Surfaces built largely from aromatic side chains pose a particular chemical problem for a binder. They reward broad, nonpolar contact, but the rings leave little room for a side chain of the wrong size, and charged groups scattered among them must be matched or avoided. The surface considered here, on a WYL domain-containing protein from Enterobacterales, was of this kind. The sequence used may represent only one domain of the protein.

Target sequence: MLGSPSKRLEDLSLVQRDRLAYIDFRLYFFGEIGRPDLIERFGVAPAGATRDLALYREIVPHNITFDGSNKIYRIGQAFSPLF

The binder was a nanobody of 126 residues, altered in successive rounds, each starting from the best design so far, here called the incumbent.

Starting binder sequence: QVQLVESGGGPVEAGGSLRLSCAASGRTFSDYFYAWFRQAPGKEREFLSVLDARRGFTSIADSVKGRFTMSRDPAKITVYLQMNGLKPEDTAVYYCAAVAVSVGRPGESESGFDDWGQGTQVTVSS

Here is the predicted structure of the unmutated complex.
Amino acid sequence: MLGSPSKRLEDLSLVQRDRLAYIDFRLYFFGEIGRPDLIERFGVAPAGATRDLALYREIVPHNITFDGSNKIYRIGQAFSPLF
Amino acid sequence: QVQLVESGGGPVEAGGSLRLSCAASGRTFSDYFYAWFRQAPGKEREFLSVLDARRGFTSIADSVKGRFTMSRDPAKITVYLQMNGLKPEDTAVYYCAAVAVSVGRPGESESGFDDWGQGTQVTVSS
């Protein structure tokens, strides 16, 4: 059973929250995000970008979906800003 | 409605720099996305950049990435567009736009923004 999104955020560092907030922003404004967006913004390694996206999806699975054909994440149908 | 006033445009030589300002008023600054667009004669408005005013996140269009940056000063209720390495093709009227985050719409389209300034002219001579 998933906990509330706000309770999941309490366990995260400020740096982790900042990276997830950027995912939230890009999904909301652009409708999509890829690993390159995180790498460019935060200087994280590709594996780190994958982890950030996976963590975001774990916390708010209805906000994000993976488009395997284009290898990019897209805004979910029932998007509700995490931040 | 957010009132927006652009300034800082003018003539500049190719290779030069300008910083445009957009003073905002009328609503809480941090509740809005702000964007820069430009429109050359006979063309549609082109998206350049967006700012999430609360968190300071920005994104710059690929066409000007590396040359233009967007920033904010919450104390002055102002957003900026720093333009470096200017080229004659950057000649346009530059517009500031805003939309409330709570009612914002995804995308780089001008139709996604509710409030607009009157624009400031940038003219880049060769």

Nothing was measured in the laboratory: the structures were modelled, and each effect was judged from the model's own rating of the interface.

In the starting model, the binder lay against target helices carrying Ala21, Tyr22, Phe25, Arg26, Tyr28, Phe29 and Phe30. Binder Phe33, in CDR1, packed against Phe25, Tyr28 and Phe29, while Phe57, in CDR2, covered Asp18, Ala21, Tyr22 and Phe25. Framework residue Phe47 and CDR2 residue Val50 rested on Phe29 and Phe30, and framework Lys65 formed a salt bridge with the target's Glu40. The CDR3 loop contributed backbone hydrogen bonds to Tyr28 and Phe29.

In the first round, as a result of Phe57 to Ile, Ser59 to Trp and Arg105 to Val, predicted affinity decreased, and the starting design remained the incumbent. In CDR2, Ile57 gave up Asp18, Ala21 and Tyr22 and lay against Phe25, Tyr28 and Phe29. Ser59 had hydrogen-bonded to Arg26 and touched Phe30; Trp59 spread across Tyr22, Phe25, Arg26, Phe29 and Phe30. In CDR3, Val105 reached Phe30, Gly31 and Ile75, where Arg105 had only grazed Phe29. Yet the whole pose shifted, and Phe33, Phe47 and Val50 each lost a phenylalanine contact. Trp is far larger than Ser, so crowding at position 59 may have contributed to the shift.

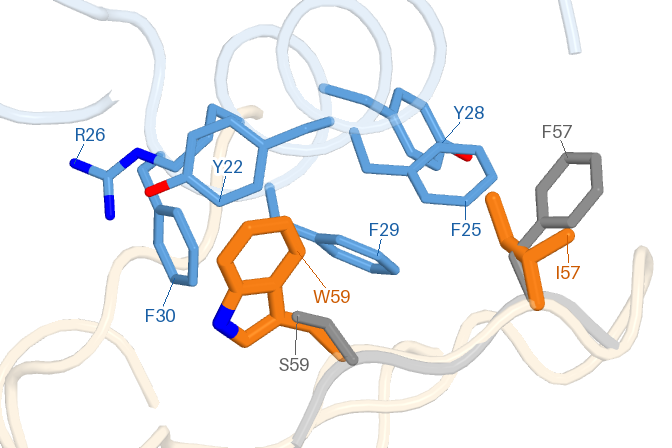
Phe57 to Ile and Ser59 to Trp, with the old side chains in gray, the new ones in orange and target residues Tyr22, Phe25, Arg26, Tyr28, Phe29 and Phe30 in blue; the old binder is laid onto the new pose. Each close-up shows one of several predicted models, with close polar atoms joined by dashes; a bond that most other predictions lack is treated as absent in the text.

With Arg55 to Tyr, Thr58 to Tyr and Pro106 to Leu, the binder was predicted to bind the target far less tightly, and the incumbent stood. Arg55, in CDR2, had used its side chain to hydrogen-bond to the backbone of Ala21 while packing against Ala21 and Phe83. Thr58 had made only slight contact with Tyr22, and Pro106, in CDR3, had rested on Phe29. The model did not settle on a reliable placement for the variant, so its new contacts cannot be described. The loss of Arg55's long, charged side chain may have mattered, but the three edits cannot be separated.

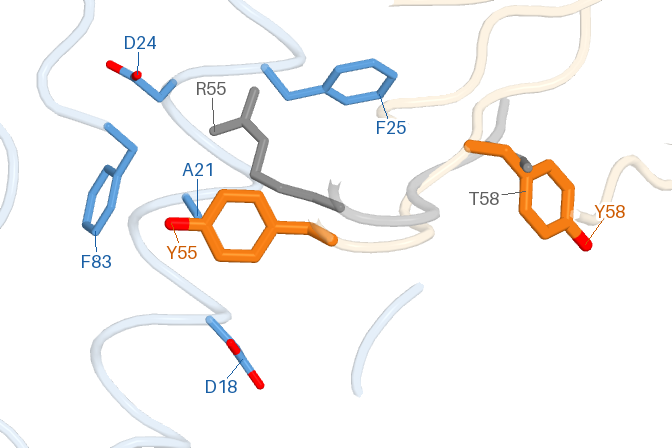
Arg55 to Tyr and Thr58 to Tyr, shown with target residues Asp18, Ala21, Asp24, Phe25 and Phe83.

The third round's Phe33 to Leu, Arg54 to Ser and Phe57 to Ile variant saw its predicted engagement with the target fade sharply, and the incumbent was retained. Phe33 had packed against Phe25, Tyr28 and Phe29, and Phe57 against Asp18, Ala21, Tyr22 and Phe25. Arg54, also in CDR2, had no lasting contact with the target. Again the modelled placement was too uncertain to yield trustworthy contacts. A plausible reason is that two aromatic rings facing an aromatic surface were removed together, though the round does not show which loss weighed more.

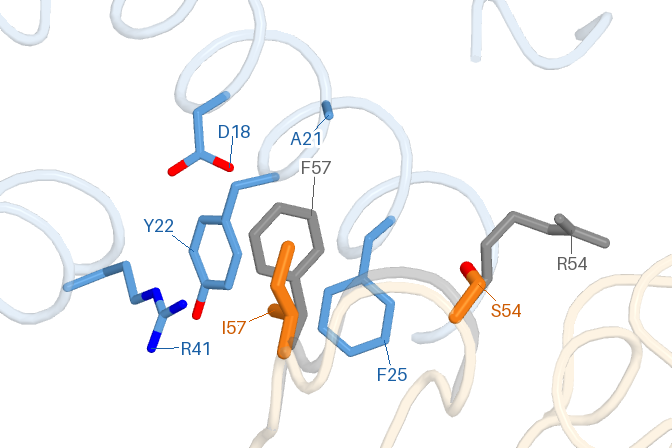
Phe57 to Ile and Arg54 to Ser, shown with target residues Asp18, Ala21, Tyr22, Phe25 and Arg41; the variant is laid onto the earlier design's pose.

As a result of Phe57 to Tyr, Ser102 to Arg and Gly107 to Asp, predicted affinity decreased greatly, leaving the incumbent in place. Tyr57 kept an aromatic ring but added a polar hydroxyl where Phe57 had packed against Asp18, Ala21, Tyr22 and Phe25. In CDR3, Ser102 had lightly touched Tyr28, and the backbone of Gly107 had hydrogen-bonded with the backbone of Phe29. No dependable contacts could be read for the variant. One possible cause is the negative charge that Asp107 brought close to the nonpolar Phe29.

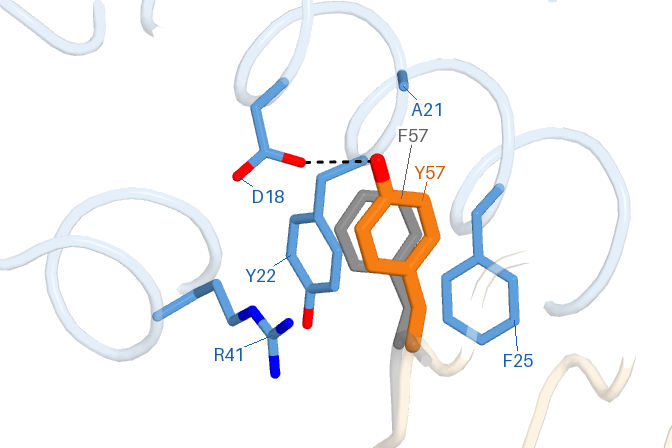
Phe57 to Tyr, shown with target residues Asp18, Ala21, Tyr22, Phe25 and Arg41.

With Asp52 to Glu, Phe57 to Leu and Pro106 to Phe, the binder appeared, in the model, to bind the target less tightly, so the incumbent was kept. Asp52, in CDR2, had packed on Phe25; Glu52 instead formed a salt bridge with Arg26 and rested on Phe30. Leu57 abandoned its predecessor's contacts for Phe30 and Glu32. Phe106 held on to Phe29 and added Phe30. These contacts belonged to a different overall pose. Glu52 also came near the target's Asp37 and Glu40, and repulsion between like charges may have offset part of the gain from its salt bridge.

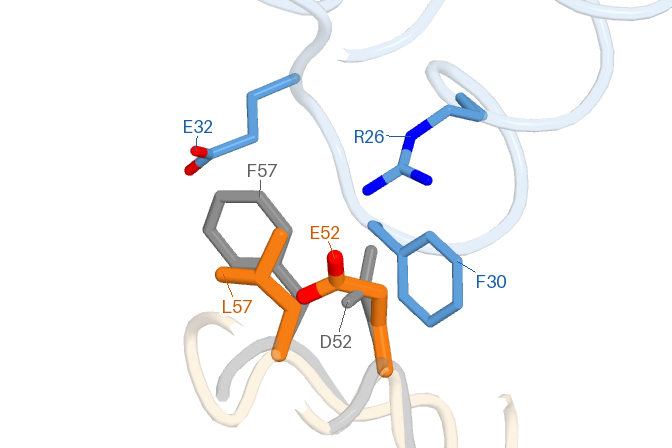
Phe57 to Leu and Asp52 to Glu, shown with target residues Arg26, Phe30 and Glu32; the old binder is laid onto the new pose.

The sixth round's Val101 to Phe, Gly104 to Arg and Glu108 to Pro variant likely engaged the target more strongly, by the model's estimate, and became the new incumbent. All three edits lay in CDR3. Phe101 preserved the backbone hydrogen bond to Tyr28, whereas Arg104 lost its own and only brushed that residue. Glu108 had rested on Phe30; Pro108 packed against both Phe29 and Phe30. Elsewhere, the side chain of Arg54 gained a hydrogen bond to the backbone of Phe83, while Gly107 lost its backbone pairing with Phe29. Replacing a charged side chain with a nonpolar one beside two phenylalanines probably helped, although the edits were not tested apart.

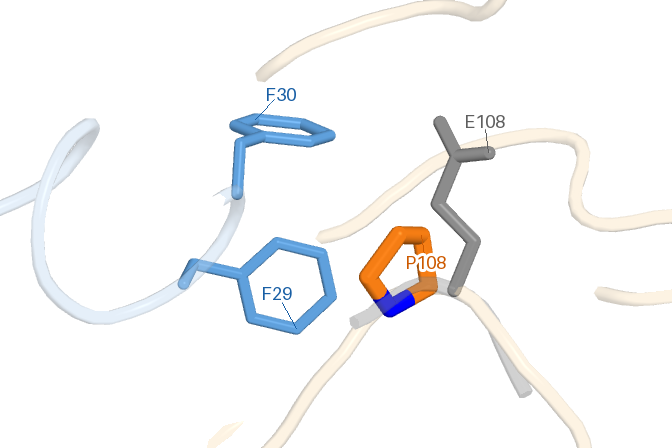
Glu108 to Pro, shown with target residues Phe29 and Phe30.

As a result of Phe33 to Arg, Phe57 to Tyr and Gly107 to Thr, predicted affinity decreased greatly, and the incumbent did not change. Phe33 had still been packed against Phe25, Tyr28 and Phe29, and Phe57 against Ala21, Tyr22 and Phe25. Gly107 now made only light contact with Phe29. The variant's placement was unreliable, leaving no new contacts to compare. Arg33 put a positive charge where a nonpolar ring had faced three aromatic residues, a likely but unisolated source of the loss.

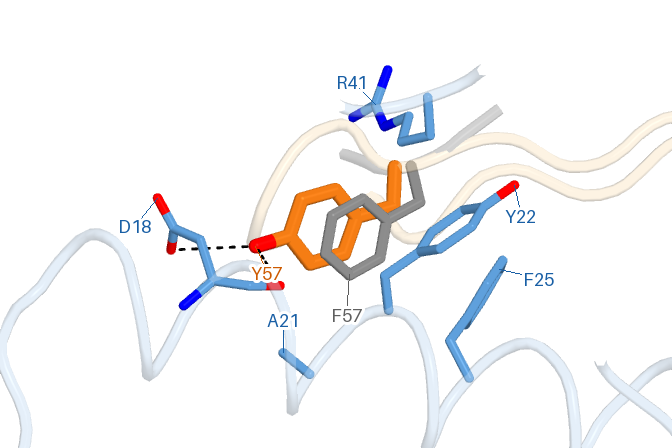
Phe57 to Tyr, in the background that carries Pro108, shown with target residues Asp18, Ala21, Tyr22, Phe25 and Arg41.

With Asp52 to Ser, Arg105 to Trp and Gly107 to Leu, the binder was predicted to bind the target much less tightly, and it did not displace the incumbent. Asp52 had packed on Phe25. Arg105 had become a substantial CDR3 contact since the first round: its side chain hydrogen-bonded to the backbone of Tyr28 and packed against Tyr28 and Ile75. Gly107 lightly touched Phe29. The model gave no dependable view of the replacements at the interface. Added bulk at position 107, so close to Phe29, may have crowded the loop.

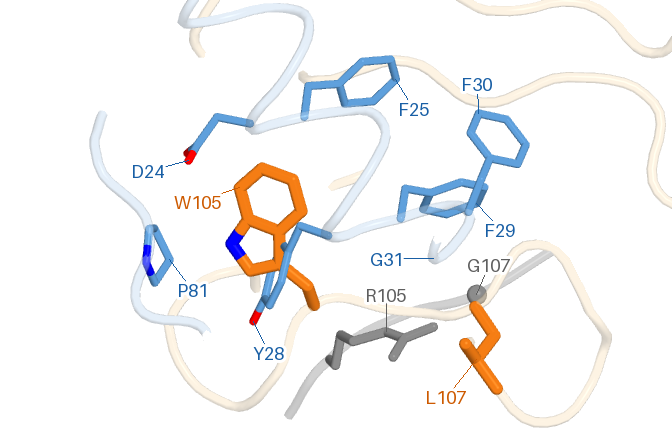
Arg105 to Trp and Gly107 to Leu, shown with target residues Asp24, Phe25, Tyr28, Phe29, Phe30, Gly31 and Pro81; the variant is laid onto the earlier design's pose.

The Val50 to Tyr, Asp52 to Met and Pro108 to Phe variant's engagement with the target likely faded a great deal, again on prediction alone, and the incumbent held. Val50 had packed against Phe25, Phe29 and Phe30, Asp52 against Phe25, and Pro108 against Phe29 and Phe30. Because the variant could not be placed with confidence, the fate of those contacts is unknown. All three replacements were larger than the originals, and they may have been too bulky for a closely packed surface.

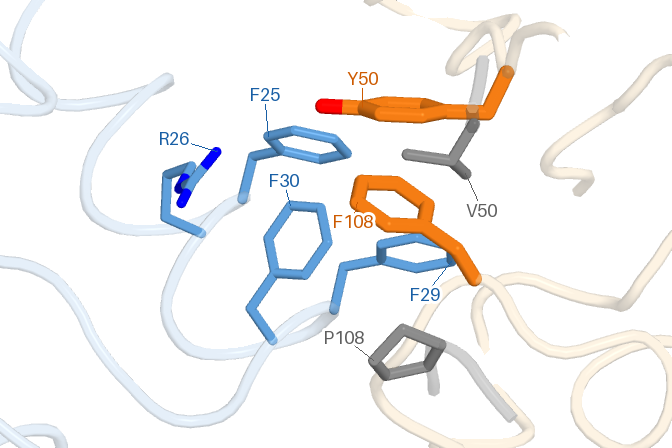
Val50 to Tyr and Pro108 to Phe, shown with target residues Phe25, Arg26, Phe29 and Phe30.

As a result of Asp52 to Thr and Arg55 to Lys, predicted affinity held at about the same level, so the incumbent was carried forward unchanged. Thr52 kept the packing on Phe25 without Asp52's charge. Arg55 had formed a salt bridge with Asp24 and packed on Phe25; Lys55 retained the positive charge but only skimmed Ala21. It seems that Arg55's contacts contributed little in this background, or that the change at position 52 compensated for losing them. The pair cannot distinguish these possibilities.

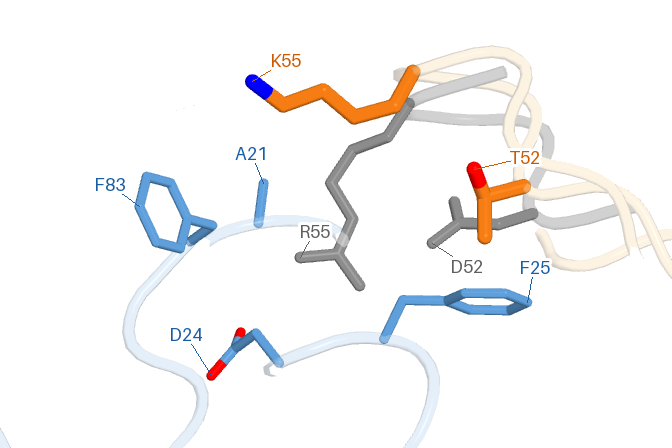
Arg55 to Lys and Asp52 to Thr, shown with target residues Ala21, Asp24, Phe25 and Phe83.

With Asp52 to Leu, Phe57 to Ile and Glu110 to Arg, the binder appeared, by prediction, to bind the target more tightly, and this variant became the incumbent. Leu52 packed on Phe25 as Asp52 had done, and Ile57 kept all of Phe57's current contacts, with Ala21, Tyr22 and Phe25. Position 110, in CDR3, had no steady contact before or after. Phe101, introduced earlier, now packed on Tyr28 and Pro81. Swapping a charged residue for a nonpolar one beside Phe25 probably suited the site. Ile57 had appeared in two weaker variants, so its effect seems to depend on its surroundings.

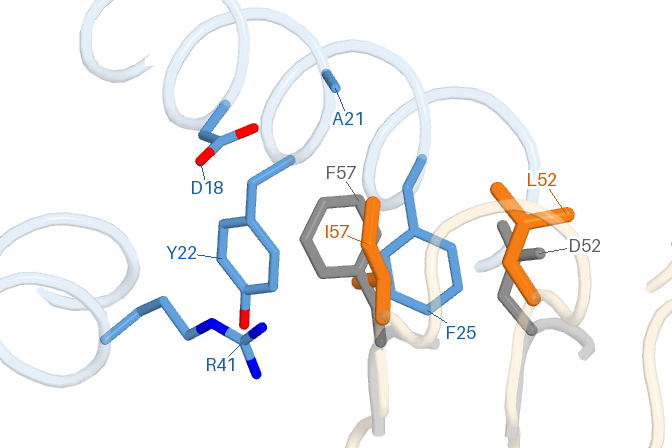
Phe57 to Ile and Asp52 to Leu, shown with target residues Asp18, Ala21, Tyr22, Phe25 and Arg41.

The twelfth round's Val50 to Trp, Leu52 to Ile and Pro108 to Trp variant likely lost much of its engagement with the target, according to the model, and the incumbent remained. Val50 had packed against Phe25, Phe29 and Phe30, Leu52 against Phe25, and Pro108 against Phe29 and Phe30. No trustworthy contacts emerged for the new side chains. Two tryptophans are considerably larger than the valine and proline they replaced, so crowding is again a reasonable inference. The smaller change at position 52 cannot be judged separately.

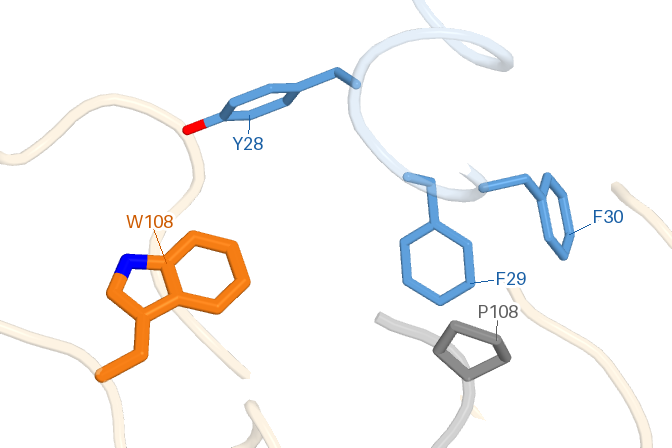
Pro108 to Trp, shown with target residues Tyr28, Phe29 and Phe30; the variant is laid onto the earlier design's pose.

As a result of Phe33 to Leu and Ser109 to Phe, predicted affinity decreased greatly, and the incumbent was left standing. Here the contacts could be read. Leu33 still packed against Phe25 and Tyr28 but no longer against Phe29. In CDR3, Ser109 had made no steady contact, while Phe109 gained a backbone-to-backbone hydrogen bond with Phe29. Arg55 lost its packing on Ala21. Leu is smaller than Phe and has no aromatic ring, which may explain the poorer cover at position 33, though Phe109 could share responsibility.

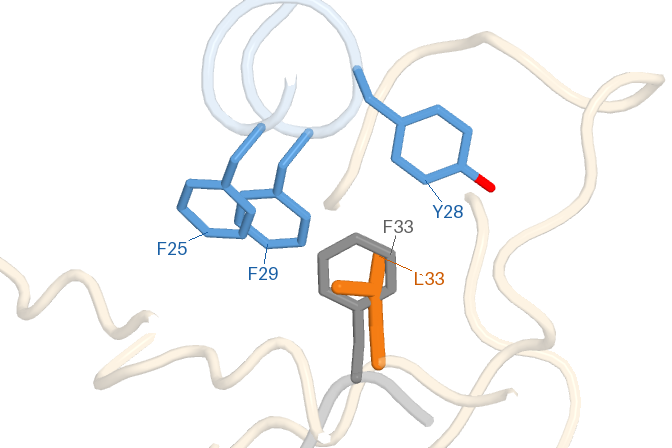
Phe33 to Leu, shown with target residues Phe25, Tyr28 and Phe29.

With Ile57 to Phe and Pro108 to Glu, the binder was predicted to bind the target less tightly, and the incumbent stayed. Both edits restored residues of the starting design. Phe57 kept Ala21, Tyr22 and Phe25 and regained Asp18, but Glu108 only grazed Tyr28 and Phe29, where Pro108 had packed on Phe29 and Phe30. Arg104 gained a side-chain hydrogen bond to the backbone of Phe29 and packed on that residue. Pro106 moved from Phe29 to Phe79, and Ser59 lost Phe25. The charge on Glu108 probably suited the phenylalanines poorly.

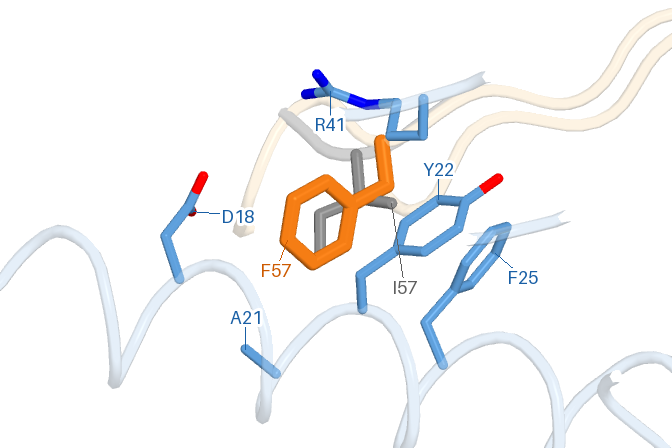
Ile57 to Phe, shown with target residues Asp18, Ala21, Tyr22, Phe25 and Arg41.

The Ser30 to Asp, Phe33 to Leu and Ser109 to Phe variant's engagement with the target likely faded strongly, as modelled, and the incumbent was unaffected. This combination added a CDR1 edit, at position 30, to a pair already tried. Asp30 made no steady contact, and neither did Phe109 this time. Leu33 kept Tyr28 and Phe29 but lost Phe25, and Arg54 lost its hydrogen bond to the backbone of Phe83. The missing ring at position 33 remains a plausible contributor, but Ser109 to Phe accompanied it both times.

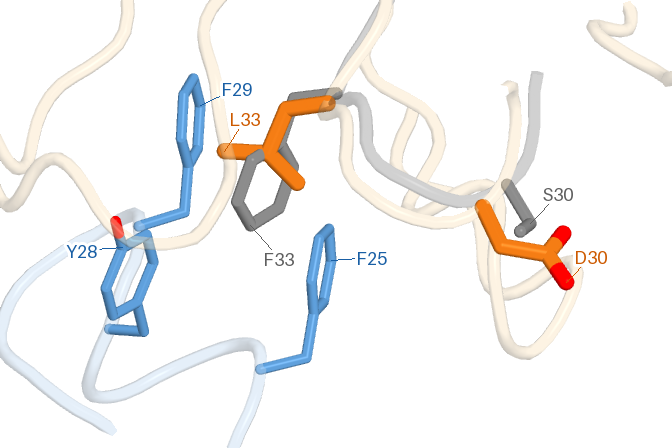
Phe33 to Leu and Ser30 to Asp, shown with target residues Phe25, Tyr28 and Phe29.

As a result of Arg55 to Leu and Ser111 to Asp, predicted affinity increased, and the variant became the incumbent. Arg55 had formed a salt bridge with Asp18 and packed against Ala21 and Phe83. Leu55 only lightly touched Ala21 and Phe83, and position 111, in CDR3, made no steady contact before or after. On contacts alone, this looked like a loss, so they do not explain the improvement. The result does suggest that the Arg55 salt bridge was dispensable in this background.

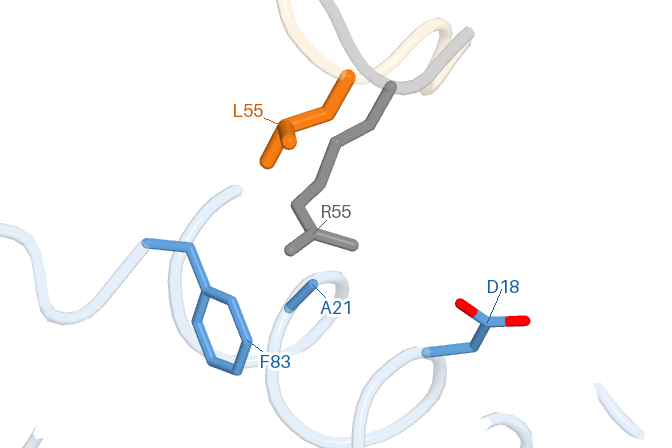
Arg55 to Leu, shown with target residues Asp18, Ala21 and Phe83.

With Ser59 to Glu, Pro106 to Ile and Gly107 to Glu, the binder was predicted to bind the target far less tightly, and the incumbent was kept. Glu59 appeared well matched: it packed on Phe25 and Phe30, hydrogen-bonded to Tyr22 and formed salt bridges with Arg26 and Arg41. However, Ile106 kept Phe29 and lost Tyr28, while Ile57 lost Tyr22. Glu107 touched Phe29 as lightly as Gly107 had. These modest losses do not account for so large a drop, and new salt bridges clearly did not guarantee a better prediction.

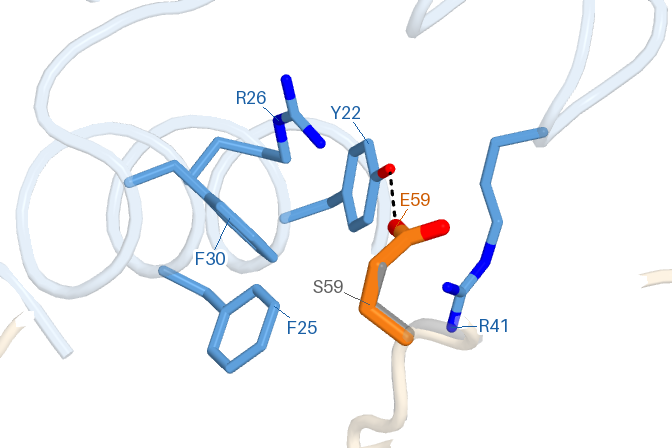
Ser59 to Glu, shown with target residues Tyr22, Phe25, Arg26, Phe30 and Arg41.

The Phe33 to Ser, Thr58 to Ala and Phe113 to Tyr variant's engagement with the target likely weakened severely, again a modelled result, and the incumbent survived. Phe33 had packed against Phe25, Tyr28 and Phe29. Thr58 had lightly touched Tyr22 and Arg41, and Phe113, in CDR3, had packed on Phe29. The variant's position was too uncertain for its contacts to be read. Ser33 was small and polar where a large nonpolar ring had been, which probably left the aromatic patch poorly covered.

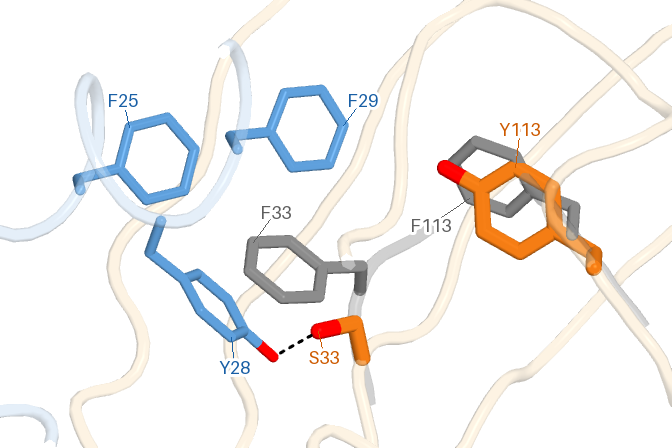
Phe33 to Ser and Phe113 to Tyr, shown with target residues Phe25, Tyr28 and Phe29.

As a result of Leu52 to Ile, Arg104 to Lys and Phe113 to Ile, predicted affinity decreased greatly, and the incumbent was not replaced. Leu52 had packed on Phe25 and Phe113 on Phe29, while Arg104 had regained a backbone hydrogen bond to Tyr28. The replacements had no reliably modelled contacts. Losing the aromatic ring at position 113 may have hurt, but the other two edits, though conservative, cannot be cleared.

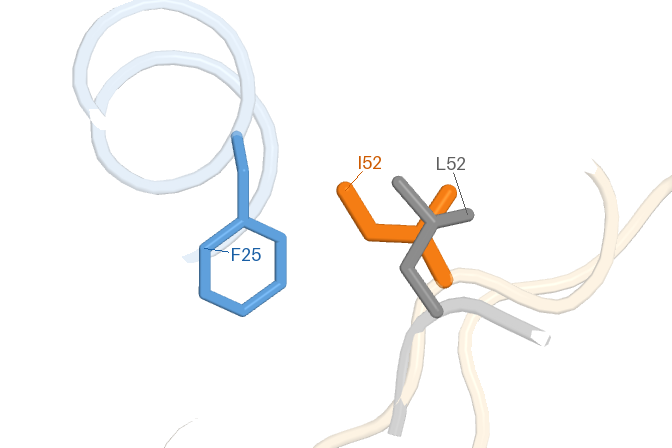
Leu52 to Ile, shown with target residue Phe25.

The best design overall was therefore the incumbent established by Arg55 to Leu and Ser111 to Asp. It also carried Val101 to Phe, Gly104 to Arg, Glu108 to Pro, Asp52 to Leu, Phe57 to Ile and Glu110 to Arg.

Final binder sequence: QVQLVESGGGPVEAGGSLRLSCAASGRTFSDYFYAWFRQAPGKEREFLSVLLARLGITSIADSVKGRFTMSRDPAKITVYLQMNGLKPEDTAVYYCAAVAFSVRRPGPSRDGFDDWGQGTQVTVSS

It was predicted to bind far better than the starting design, with a confidently modelled interface; whether it binds in reality is unknown.

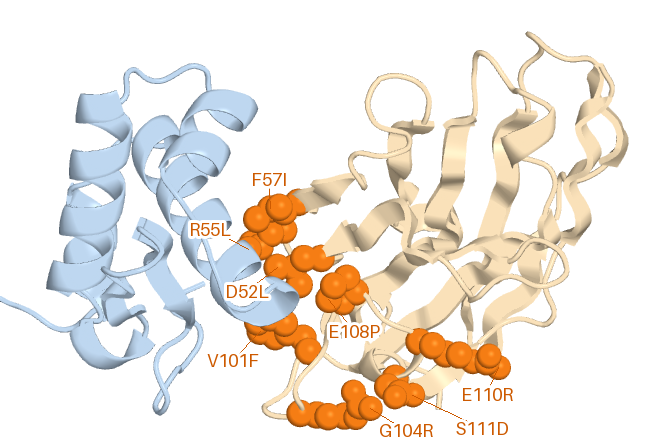
The whole final complex, with the target in pale blue, the binder in pale orange and the side chains that differ from the starting design as orange spheres.

Taken together, the predictions favored a binder that covers the target's Phe25, Tyr28, Phe29 and Phe30 with well-fitted nonpolar side chains. Position 33 favored Phe: Leu, Arg and Ser all appeared in much weaker variants, though always with other edits. Position 113 also favored Phe, on thinner evidence. Phe47 and Val50 supported the same patch; Phe47 was never varied, and Tyr or Trp at position 50 coincided with large losses.

Small or medium nonpolar residues suited the neighboring positions. Pro108 was favored over Glu, Phe and Trp, and Leu52 sat well on Phe25, though neither was tested alone. Ile57 worked beside Leu52 but not in every background, while Tyr57 fared badly twice. Phe101 added cover over Tyr28 and Pro81. Pro106 and Gly107 were best left alone, since every variant that changed either one was weaker.

Polar contacts worked best in supporting roles: Ser59 with Arg26, Lys65 with Glu40, Arg54 with the backbone of Phe83, and the backbone of residue 104 with Tyr28. Position 55 did not need its positive charge, as Leu was accepted there. The predictions advise against placing charge or excess bulk against the phenylalanines, and against assuming that an added salt bridge will repay disturbed packing. Because nearly every lesson comes from combined edits, single changes at positions 33, 52, 57 and 108 would be the clearest next test.